# Shaping a nanobody against a DUF6922 protein

The target is a bacterial DUF6922 domain-containing protein, or possibly one domain of it: MGNSEDKLKLNKQKVFRINWNFTEKVSIPGSFKDYLWEYKDFAPLEILIKRVLQYGNFEEIKEIFELYPDETFQIALKYPDIRRGVKFWIKKWKGSTI

The starting binder is a 116-residue nanobody, numbered sequentially rather than by an antibody scheme: EVQLVESGGGQVETGGSLRLSCQASGSTFIIYALAWFRQRPGKEREFVATIWMKDGSITYGSSVKGRFTISRDNAKSTVYLQMNSLKPEDTAVYYCYAKYSKKGSWGQGTQVTVSS

In silico complex, binder last:
């Protein structure tokens, strides 16, 4: 198996333009409208989750995980710019629900 | 608090181009995003373009996509809006907006007028 850093670099190069996995539009919770002002009432799920994981505080990150646990887990692992502490908590929470 | 100063507005004919600038200052805050909004006569303020600083992701309002380009110069703490193929419907006051944490700051706005 290849080095995980090499796979991550290769994946970043292959998906230079972001390839969204969760493109369905969902209602934007009121607490998250400040992250999605280019959208009115609905936004693609992956963008919603990614922005909350990138910019949200602990309570907001917990909220988005509770709303979309599987999708949040996958998105947290997909992007290298998601903080290591956020990835740690998402992994911990995902493990304790299953 | 973050201060924002827009410049580059003016009058231009249909089909013309303008470049807006927004310079941010206020060193106590990390800026999460810079954006352009506009308010057309008699309309509510509407989203035009944004750049999110952590990953550099950019989105545009549907009415300007393909004609407007947002860019940044981190060394000058400046965001630009290149507006091409301007239409009379683009006439508006253009506002720069900065998001930092749970707060945001607006610039004073710069007028863009596109004549027929």
């Amino acid at each position: 198996m290849g080095n995980s850093e090499d796979k991550l670099k290769l994946n970043k190069q292959k998906v230079f333009r972001i390839n969204w996995n969760f493109t369905e539009k969902v209602s934007i919770p009121g607490s998250f409208k400040d992250y999605l002002w280019e959208y009115k009432d609905f936004a693609p799920l992956e963008i919603l989750i990614k922005r909350v994981l990138q910019y949200g505080n602990f309570e907001e990150i917990k909220e988005i995980f509770e709303l979309y646990p599987d999708e949040t887990f996958q998105i947290a692992l997909k992007y290298p710019d998601i903080r290591r502490g956020v990835k740690f908590w998402i992994k911990k929470w995902k493990g304790s629900t299953i | 608090e973050v201060q924002l100063v827009e410049s580059g507005g003016g009058q231009v004919e249909t089909g013309g181009s303008l470049r807006l600038s927004c310079q941010a200052s206020g060193s106590t805050f990390i800026i999460y995003a810079l954006a352009w909004f506009r308010q057309r006569p008699g309309k509510e303020r509407e989203f035009v373009a944004t750049i999110w600083m952590k990953d550099g992701s950019i989105t545009y309002g549907s009415s300007v996509k393909g004609r407007f380009t947002i860019s940044r110069d981190n060394a000058k703490s400046t965001v630009y809006l290149q507006m091409n193929s301007l239409k009379p419907e683009d006439t508006a006051v253009y506002y720069c907006y900065a998001k930092y944490s749970k707060k945001g700051s607006w610039g004073q706005g710069t007028q863009v007028t596109v004549s027929s």

The target site comprises helical residues Asp34, Tyr35, Ile47, Lys50, Arg51, Gln54, Tyr55 and Glu60, and loop residues Ser31, Trp37, Glu38, Asn57 and Asp81. The binder meets it with its three variable loops, CDR1 to CDR3, and part of its framework.

All structures and binding effects here are computed, not measured. Each candidate swaps binder residues in the working design, the best so far, and is compared with it.

## The loops around target Tyr55

Problem: Weaker or stronger: the predicted binding with Lys54Val and Ser101Arg?

Solution: Weaker, so both are dropped. In CDR2, Lys54 lies against target Tyr55, bonds to it through the backbone, and hydrogen-bonds to the backbone of target Asp81. Ser101 in CDR3 has no lasting contact. The candidate cannot be placed reliably, and neither swap can be blamed alone.

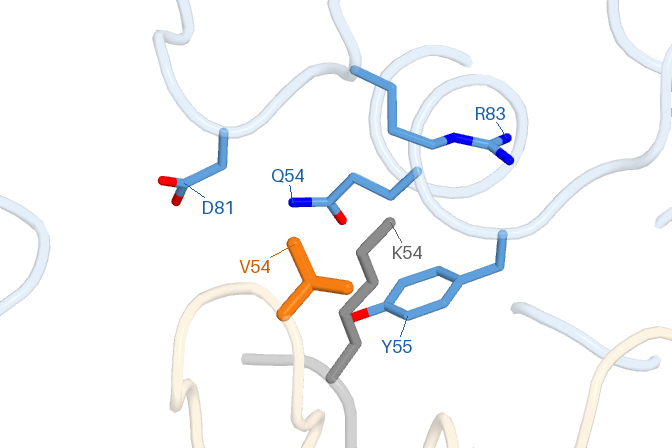
Lys54Val beside target Gln54, Tyr55, Asp81 and Arg83, with the old side chain gray, the new one orange and target residues blue. Each close-up shows one of several predicted models, with close polar atoms joined by dashes; the text goes by what most predictions agree on, which may be fewer bonds.

Problem: Characterise the predicted binding outcome of Leu34Met.

Solution: Essentially unchanged binding, and Leu34 stays. Neither side chain at this CDR1 position steadily touches the target, which probably makes one hydrophobic residue as good as the other.

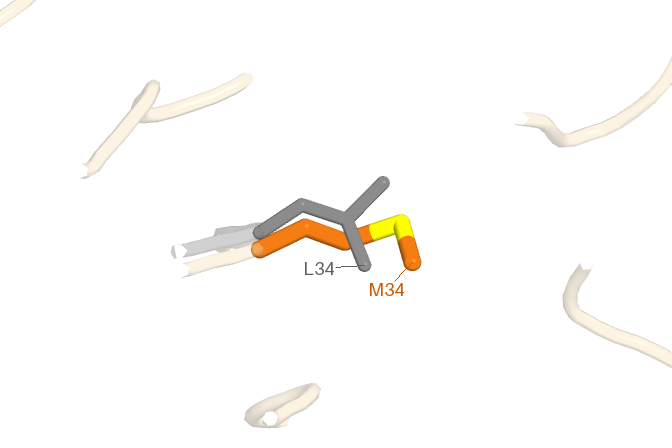
Leu34Met, with no target residue near enough to draw.

Problem: What is the predicted net effect of Tyr32Asn with Ala35Ser?

Solution: A net loss in binding, and neither is kept. In CDR1, Tyr32 rests on target Tyr55 and Ala35 on target Trp37. The new, more polar pair may suit those rings less well, but there is no trustworthy structure to confirm it.

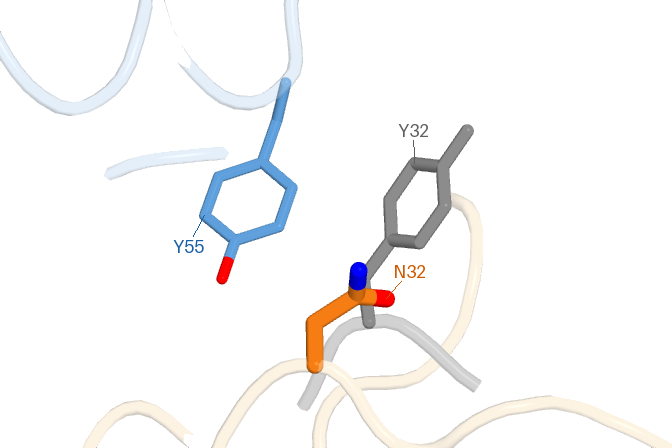
Tyr32Asn beside target Tyr55.

## CDR2 and the target's Lys50 to Tyr55 stretch

Problem: After Ser57Glu and Ile58Ala, does predicted binding go down?

Solution: No, it rises sharply, and both enter the working design. Neither original CDR2 residue holds the target. Glu57 now forms a salt bridge, a pairing of opposite charges, with target Arg51, while Ala58 stays out of contact. The bridge is the likely cause, though this candidate cannot separate the swaps.

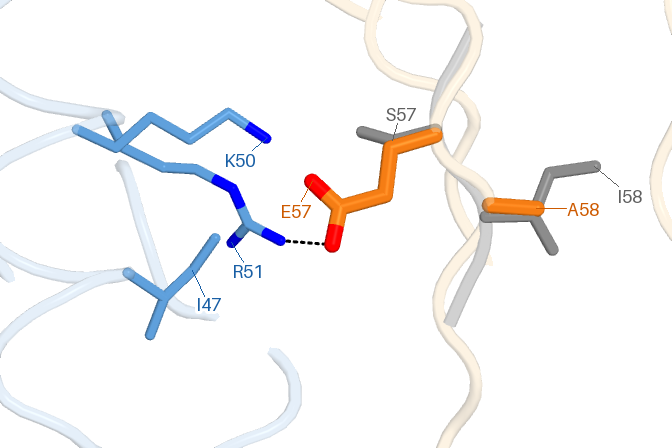
Ser57Glu and Ile58Ala near target Ile47, Lys50 and Arg51.

Problem: Tag the prediction for Lys54Ser: better, worse or tie.

Solution: Worse, so Lys54 remains. Serine retains the packing and backbone bond with target Tyr55 and hydrogen-bonds to target Asp81, but no longer leans on target Gln54. It also removes a positive charge near target Arg83. Apparently that does not compensate for having so little nonpolar surface.

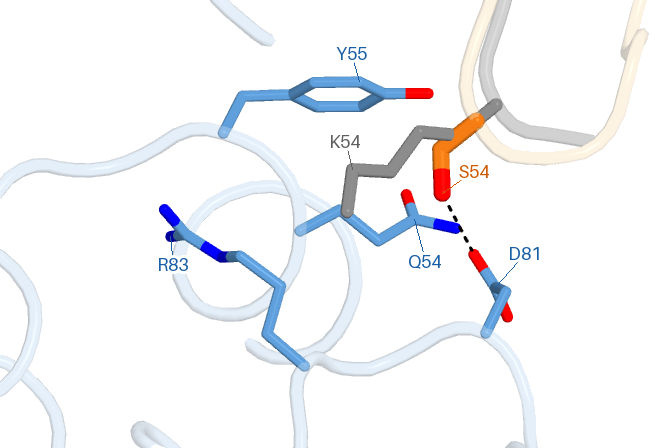
Lys54Ser among target Gln54, Tyr55, Asp81 and Arg83.

Problem: How is predicted binding affected by Glu57Gln?

Solution: Very negatively, and Glu57 stays. Glutamine is nearly the same shape but neutral, so the salt bridge to target Arg51 becomes an ordinary hydrogen bond. This single swap points to the negative charge as the valuable feature.

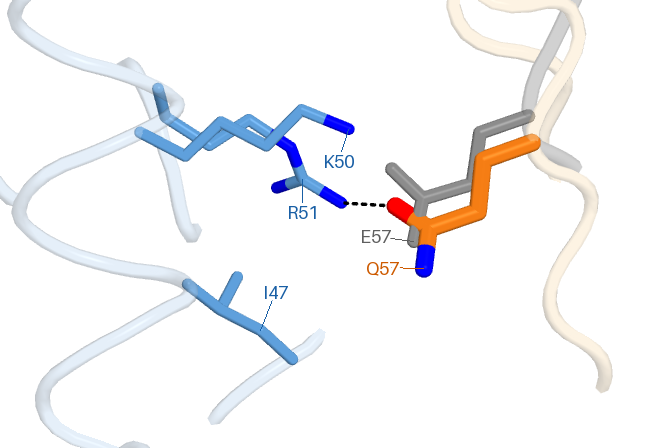
Glu57Gln near target Ile47, Lys50 and Arg51.

Problem: Is the binder with Lys54Pro predicted to be weaker or stronger?

Solution: Much weaker, and the swap is discarded. Lys54 makes a backbone hydrogen bond to target Tyr55. Proline lacks an amide hydrogen and restricts the backbone, so it may disrupt that arrangement, although no dependable binding geometry emerges to check.

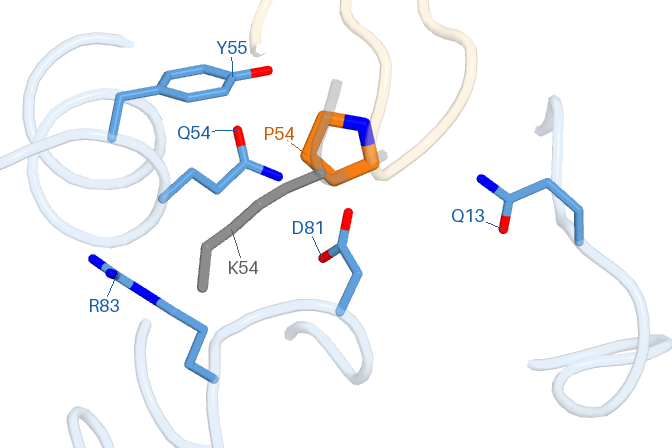
Lys54Pro near target Gln54, Tyr55, Asp81 and Arg83.

## The aromatic patch and its rim

Problem: How would you characterise the predicted outcome of Tyr32Gln?

Solution: Improved binding, and Gln32 is carried forward. Like the tyrosine, it packs against target Tyr55, and it adds a hydrogen bond to that residue's backbone. Glutamine's reach may matter, since the shorter asparagine appeared in a weaker candidate, though together with Ala35Ser.

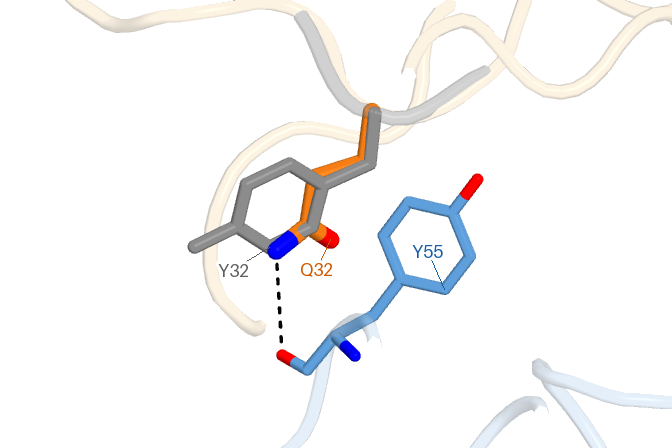
Tyr32Gln beside target Tyr55.

Problem: What net effect is expected from Thr59Gln, Tyr97Trp and Lys102Phe?

Solution: A large net loss in binding, and none is kept. Thr59 in CDR2 touches target Glu38. In CDR3, Tyr97 lies against target Trp37, and Lys102 forms salt bridges with target Asp34 and Glu60. Phenylalanine cannot pair with those acids, and tryptophan may crowd its neighbours, but the candidate's placement is too uncertain to apportion blame.

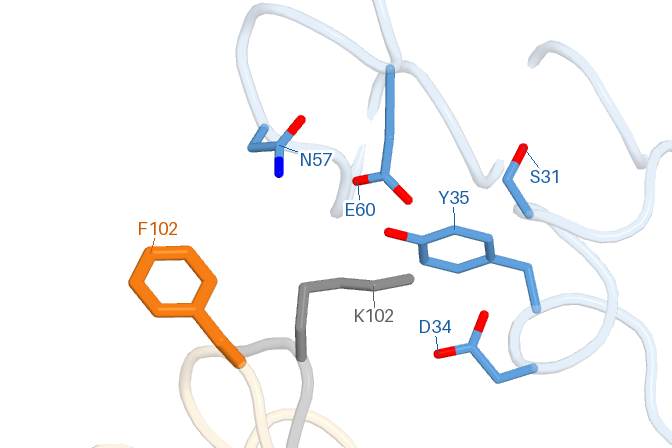
Lys102Phe near target Asp34 and Glu60, with the candidate overlaid on the earlier design's pose.

Problem: With Lys54Val alone, does predicted binding fall?

Solution: No, it goes up, and Val54 joins the working design. Valine keeps the backbone bond to target Tyr55 and the packing on target Tyr55 and Asp81, while giving up target Gln54. Unlike serine, it offers a nonpolar surface as it removes the charge near target Arg83, which may explain the gain. Its earlier loss came with Ser101Arg and in a different background.

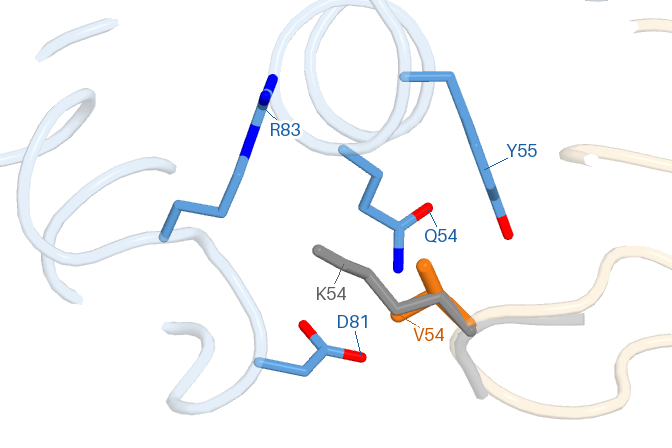
Lys54Val among target Gln54, Tyr55, Asp81 and Arg83.

Problem: Better, worse or tie: what is predicted for Met53Leu, Val54Leu and Glu57Ser?

Solution: Far worse, so all are dropped. Position 53 in CDR2 only grazes target Tyr55 either way, and Leu54 trades packing on target Asp81 for target Gln54. Ser57 loses the bridge to target Arg51, the likeliest cause given the Glu57Gln result.

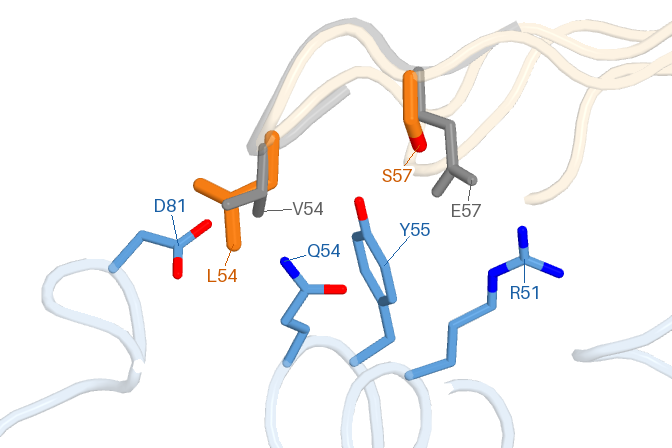
Val54Leu and Glu57Ser near target Arg51, Gln54, Tyr55 and Asp81.

Problem: How do Phe29Ser, Met53Tyr and Val54Ile affect predicted binding?

Solution: Positively, and all three are carried forward. Position 29 in CDR1 remains out of steady contact, and Tyr53 brushes target Tyr55 as lightly as methionine does. Ile54 keeps valine's contacts and also reaches target Gln54. That fuller fit is a plausible cause, but the credit belongs to the group.

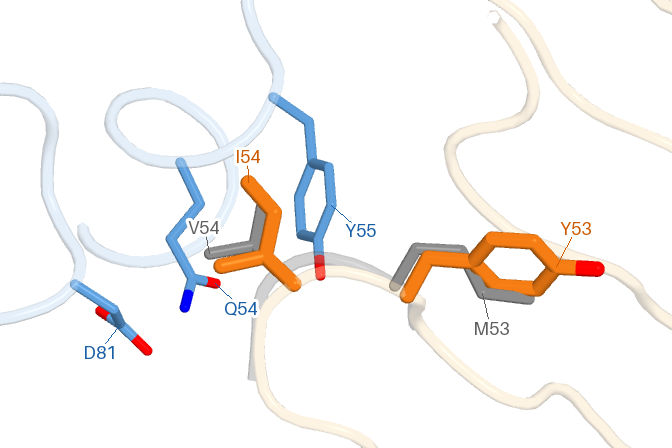
Val54Ile and Met53Tyr near target Gln54, Tyr55 and Asp81, with the old binder overlaid on the new pose.

## CDR2 and CDR3 along the polar edges

Problem: Weaker or stronger: the modelled binding with Asp55Ala and Ser101Phe?

Solution: Weaker, so neither stays. Asp55 in CDR2 bridges to target Lys50 and hydrogen-bonds to target Gln54, despite sitting near the like-charged target Asp81. Ala55 has only a backbone bond to target Tyr55, and binder Ile54 slips off target Gln54. Phe101 gains packing on target Gly56 and Asn57, which seems not to cover those losses.

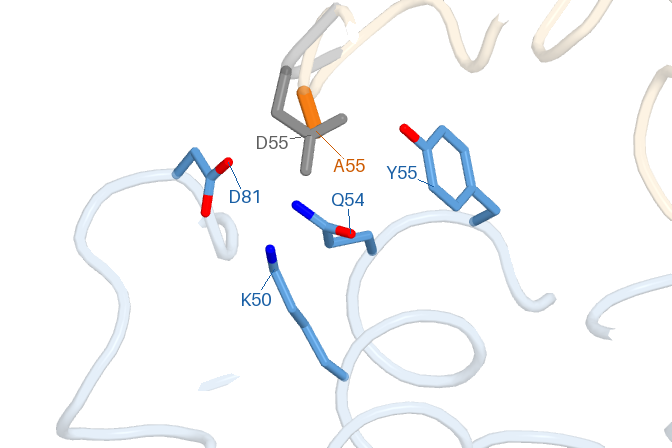
Asp55Ala near target Lys50, Gln54, Tyr55 and Asp81.

Problem: Characterise the computed outcome of Ile54Tyr.

Solution: Impaired binding, and Ile54 remains. Tyrosine keeps the contacts with target Tyr55 and Asp81 and adds a hydrogen bond to the latter's backbone. However, it loses target Gln54, as does the neighbouring binder Asp55. The ring may be too bulky for this part of the loop to sit as before.

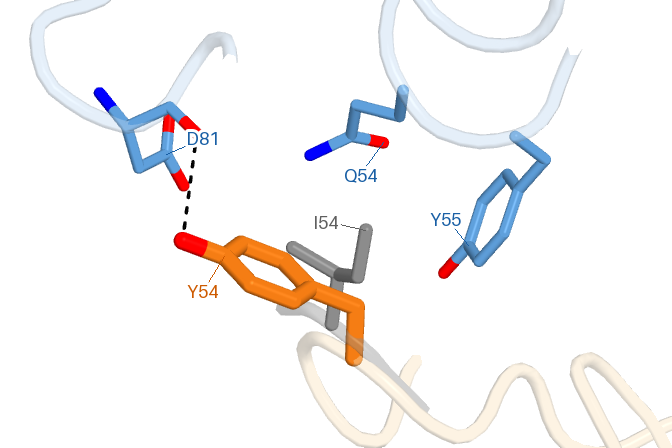
Ile54Tyr among target Gln54, Tyr55 and Asp81.

Problem: What is the predicted net effect of Tyr53Ile, Glu57Asp and Thr59Ser?

Solution: A net loss in binding, and all are set aside. Ile53 still skims target Tyr55, Asp57 still bridges to target Arg51, and Ser59 adds a hydrogen bond to its packing on target Glu38. The contacts do not explain the decline.

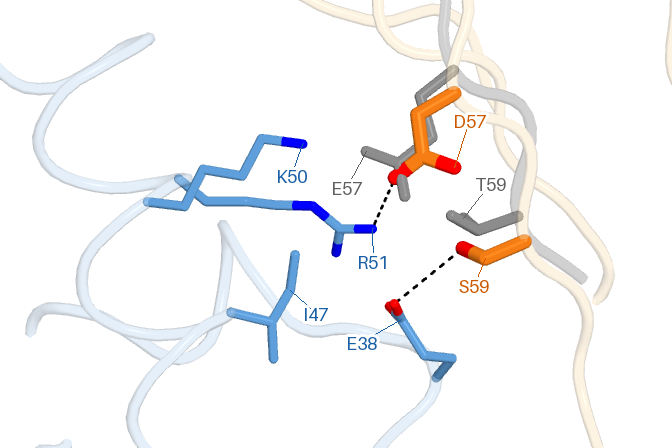
Thr59Ser and Glu57Asp near target Glu38, Ile47, Lys50 and Arg51.

Problem: After Ile54Val, Ser101Arg and Lys102Gly, does predicted binding go down?

Solution: Yes, it does, and the working design stands. Val54 falls short of target Gln54, and Arg101 finds no stable partner. Gly102 forfeits lysine's bridges to target Asp34 and Glu60 and its hydrogen bond to the backbone of target Ser31. Binder Lys99 also lets go of target Asp34. The lost charge pairs probably matter, though none is tested alone here.

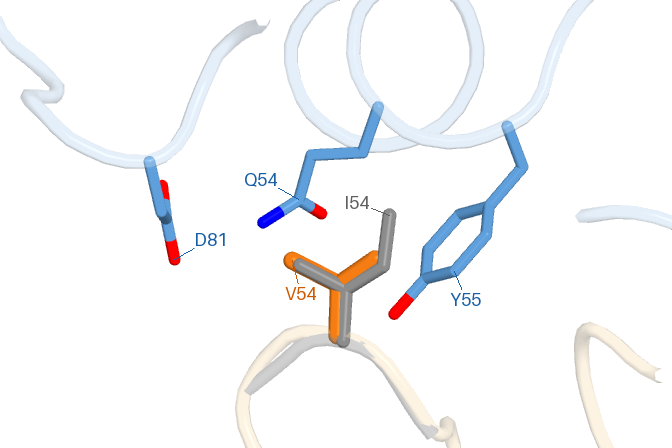
Ile54Val beside target Gln54, Tyr55 and Asp81.

Problem: Tag the prediction for Lys99Asn as better, worse or tie.

Solution: Worse by a wide margin, so Lys99 stays. This CDR3 lysine lies along target Asp34, Tyr35 and Trp37 and forms a salt bridge with that aspartate. Short, neutral asparagine touches only target Trp37. Length and charge vanish together, and both may count.

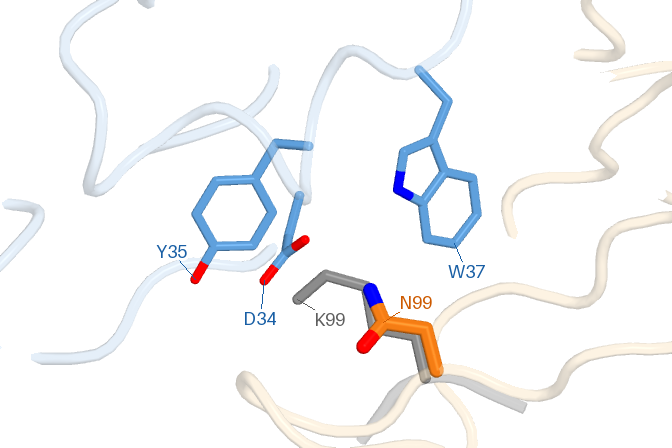
Lys99Asn near target Asp34, Tyr35 and Trp37.

Problem: How is predicted binding affected by Asp55Leu, Thr59Lys and Lys102Glu?

Solution: Very negatively, and none is adopted. Leucine cannot replace the bridge from Asp55 to target Lys50, and Glu102 would put an acid where target Asp34 and Glu60 paired with a base. Lys59 might suit target Glu38, which threonine touches. These remain chemical inferences, because the modelled complex is unreliable.

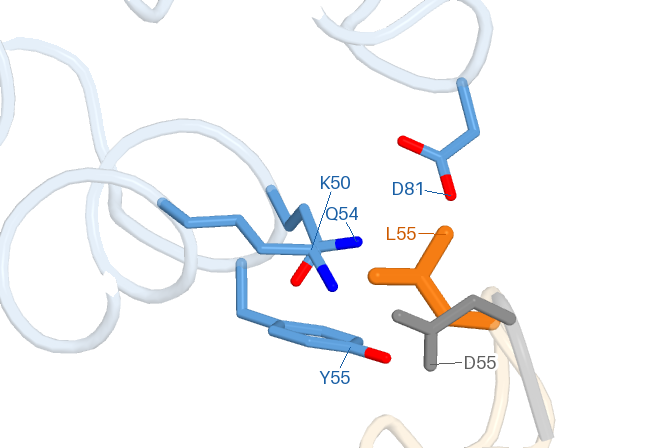
Asp55Leu near target Lys50, Gln54, Tyr55 and Asp81, with the candidate overlaid on the earlier design's pose.

Problem: Is the binder with Tyr53Phe expected to be weaker or stronger?

Solution: Neither, so Tyr53 stays. Both rings make only glancing contact with target Tyr55, and the hydroxyl appears to contribute little.

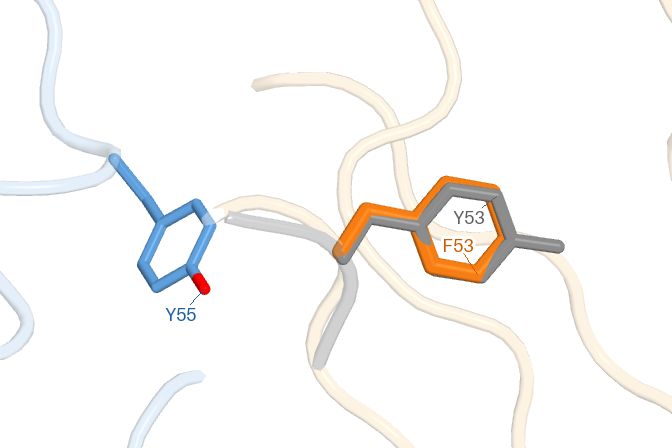
Tyr53Phe beside target Tyr55.

## What this target wants

The best design carries Phe29Ser, Tyr32Gln, Met53Tyr, Lys54Ile, Ser57Glu and Ile58Ala. It is predicted to bind far better than the start, with a confidently modelled interface.

Its sequence is: EVQLVESGGGQVETGGSLRLSCQASGSTSIIQALAWFRQRPGKEREFVATIWYIDGEATYGSSVKGRFTISRDNAKSTVYLQMNSLKPEDTAVYYCYAKYSKKGSWGQGTQVTVSS

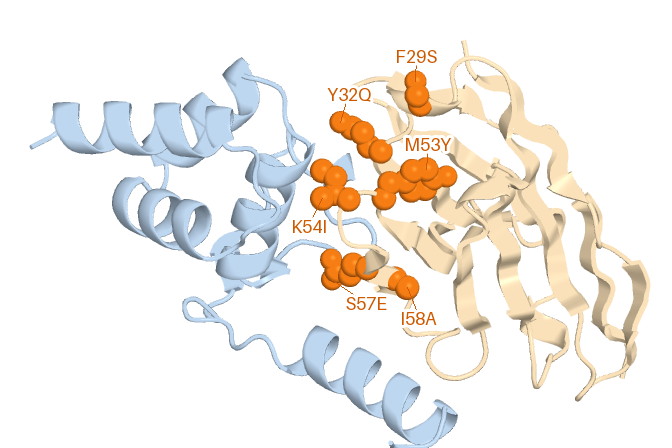
The final complex, with the target pale blue, the binder pale orange and side chains that differ from the start as orange spheres.

The predictions favor an aromatic centre surrounded by matched charges. Binder Ala35, Phe37, Phe47, Thr50, Tyr97 and Lys99 surround target Trp37, while binder Trp52 lies against target Tyr35, Arg51 and Tyr55. Most of these are never swapped alone, so their importance is inferred from the structure.

Around target Tyr55, the predictions favor glutamine at binder position 32 and a compact, branched hydrophobic residue at 54. Valine has direct support there, and isoleucine has support as part of a group. Serine, proline and tyrosine at 54 each lower predicted binding.

At the edges, they favor acids in CDR2 and bases in CDR3. Binder Glu57 pairs with target Arg51 and binder Lys99 with target Asp34, and replacing either with a neutral amide is very costly. Binder Asp55, facing target Lys50, and binder Lys102, facing target Asp34 and Glu60, also look worth keeping, though that evidence comes from combined swaps. The predictions argue against removing or reversing these charges, and against assuming that an added hydrogen bond makes up for lost packing.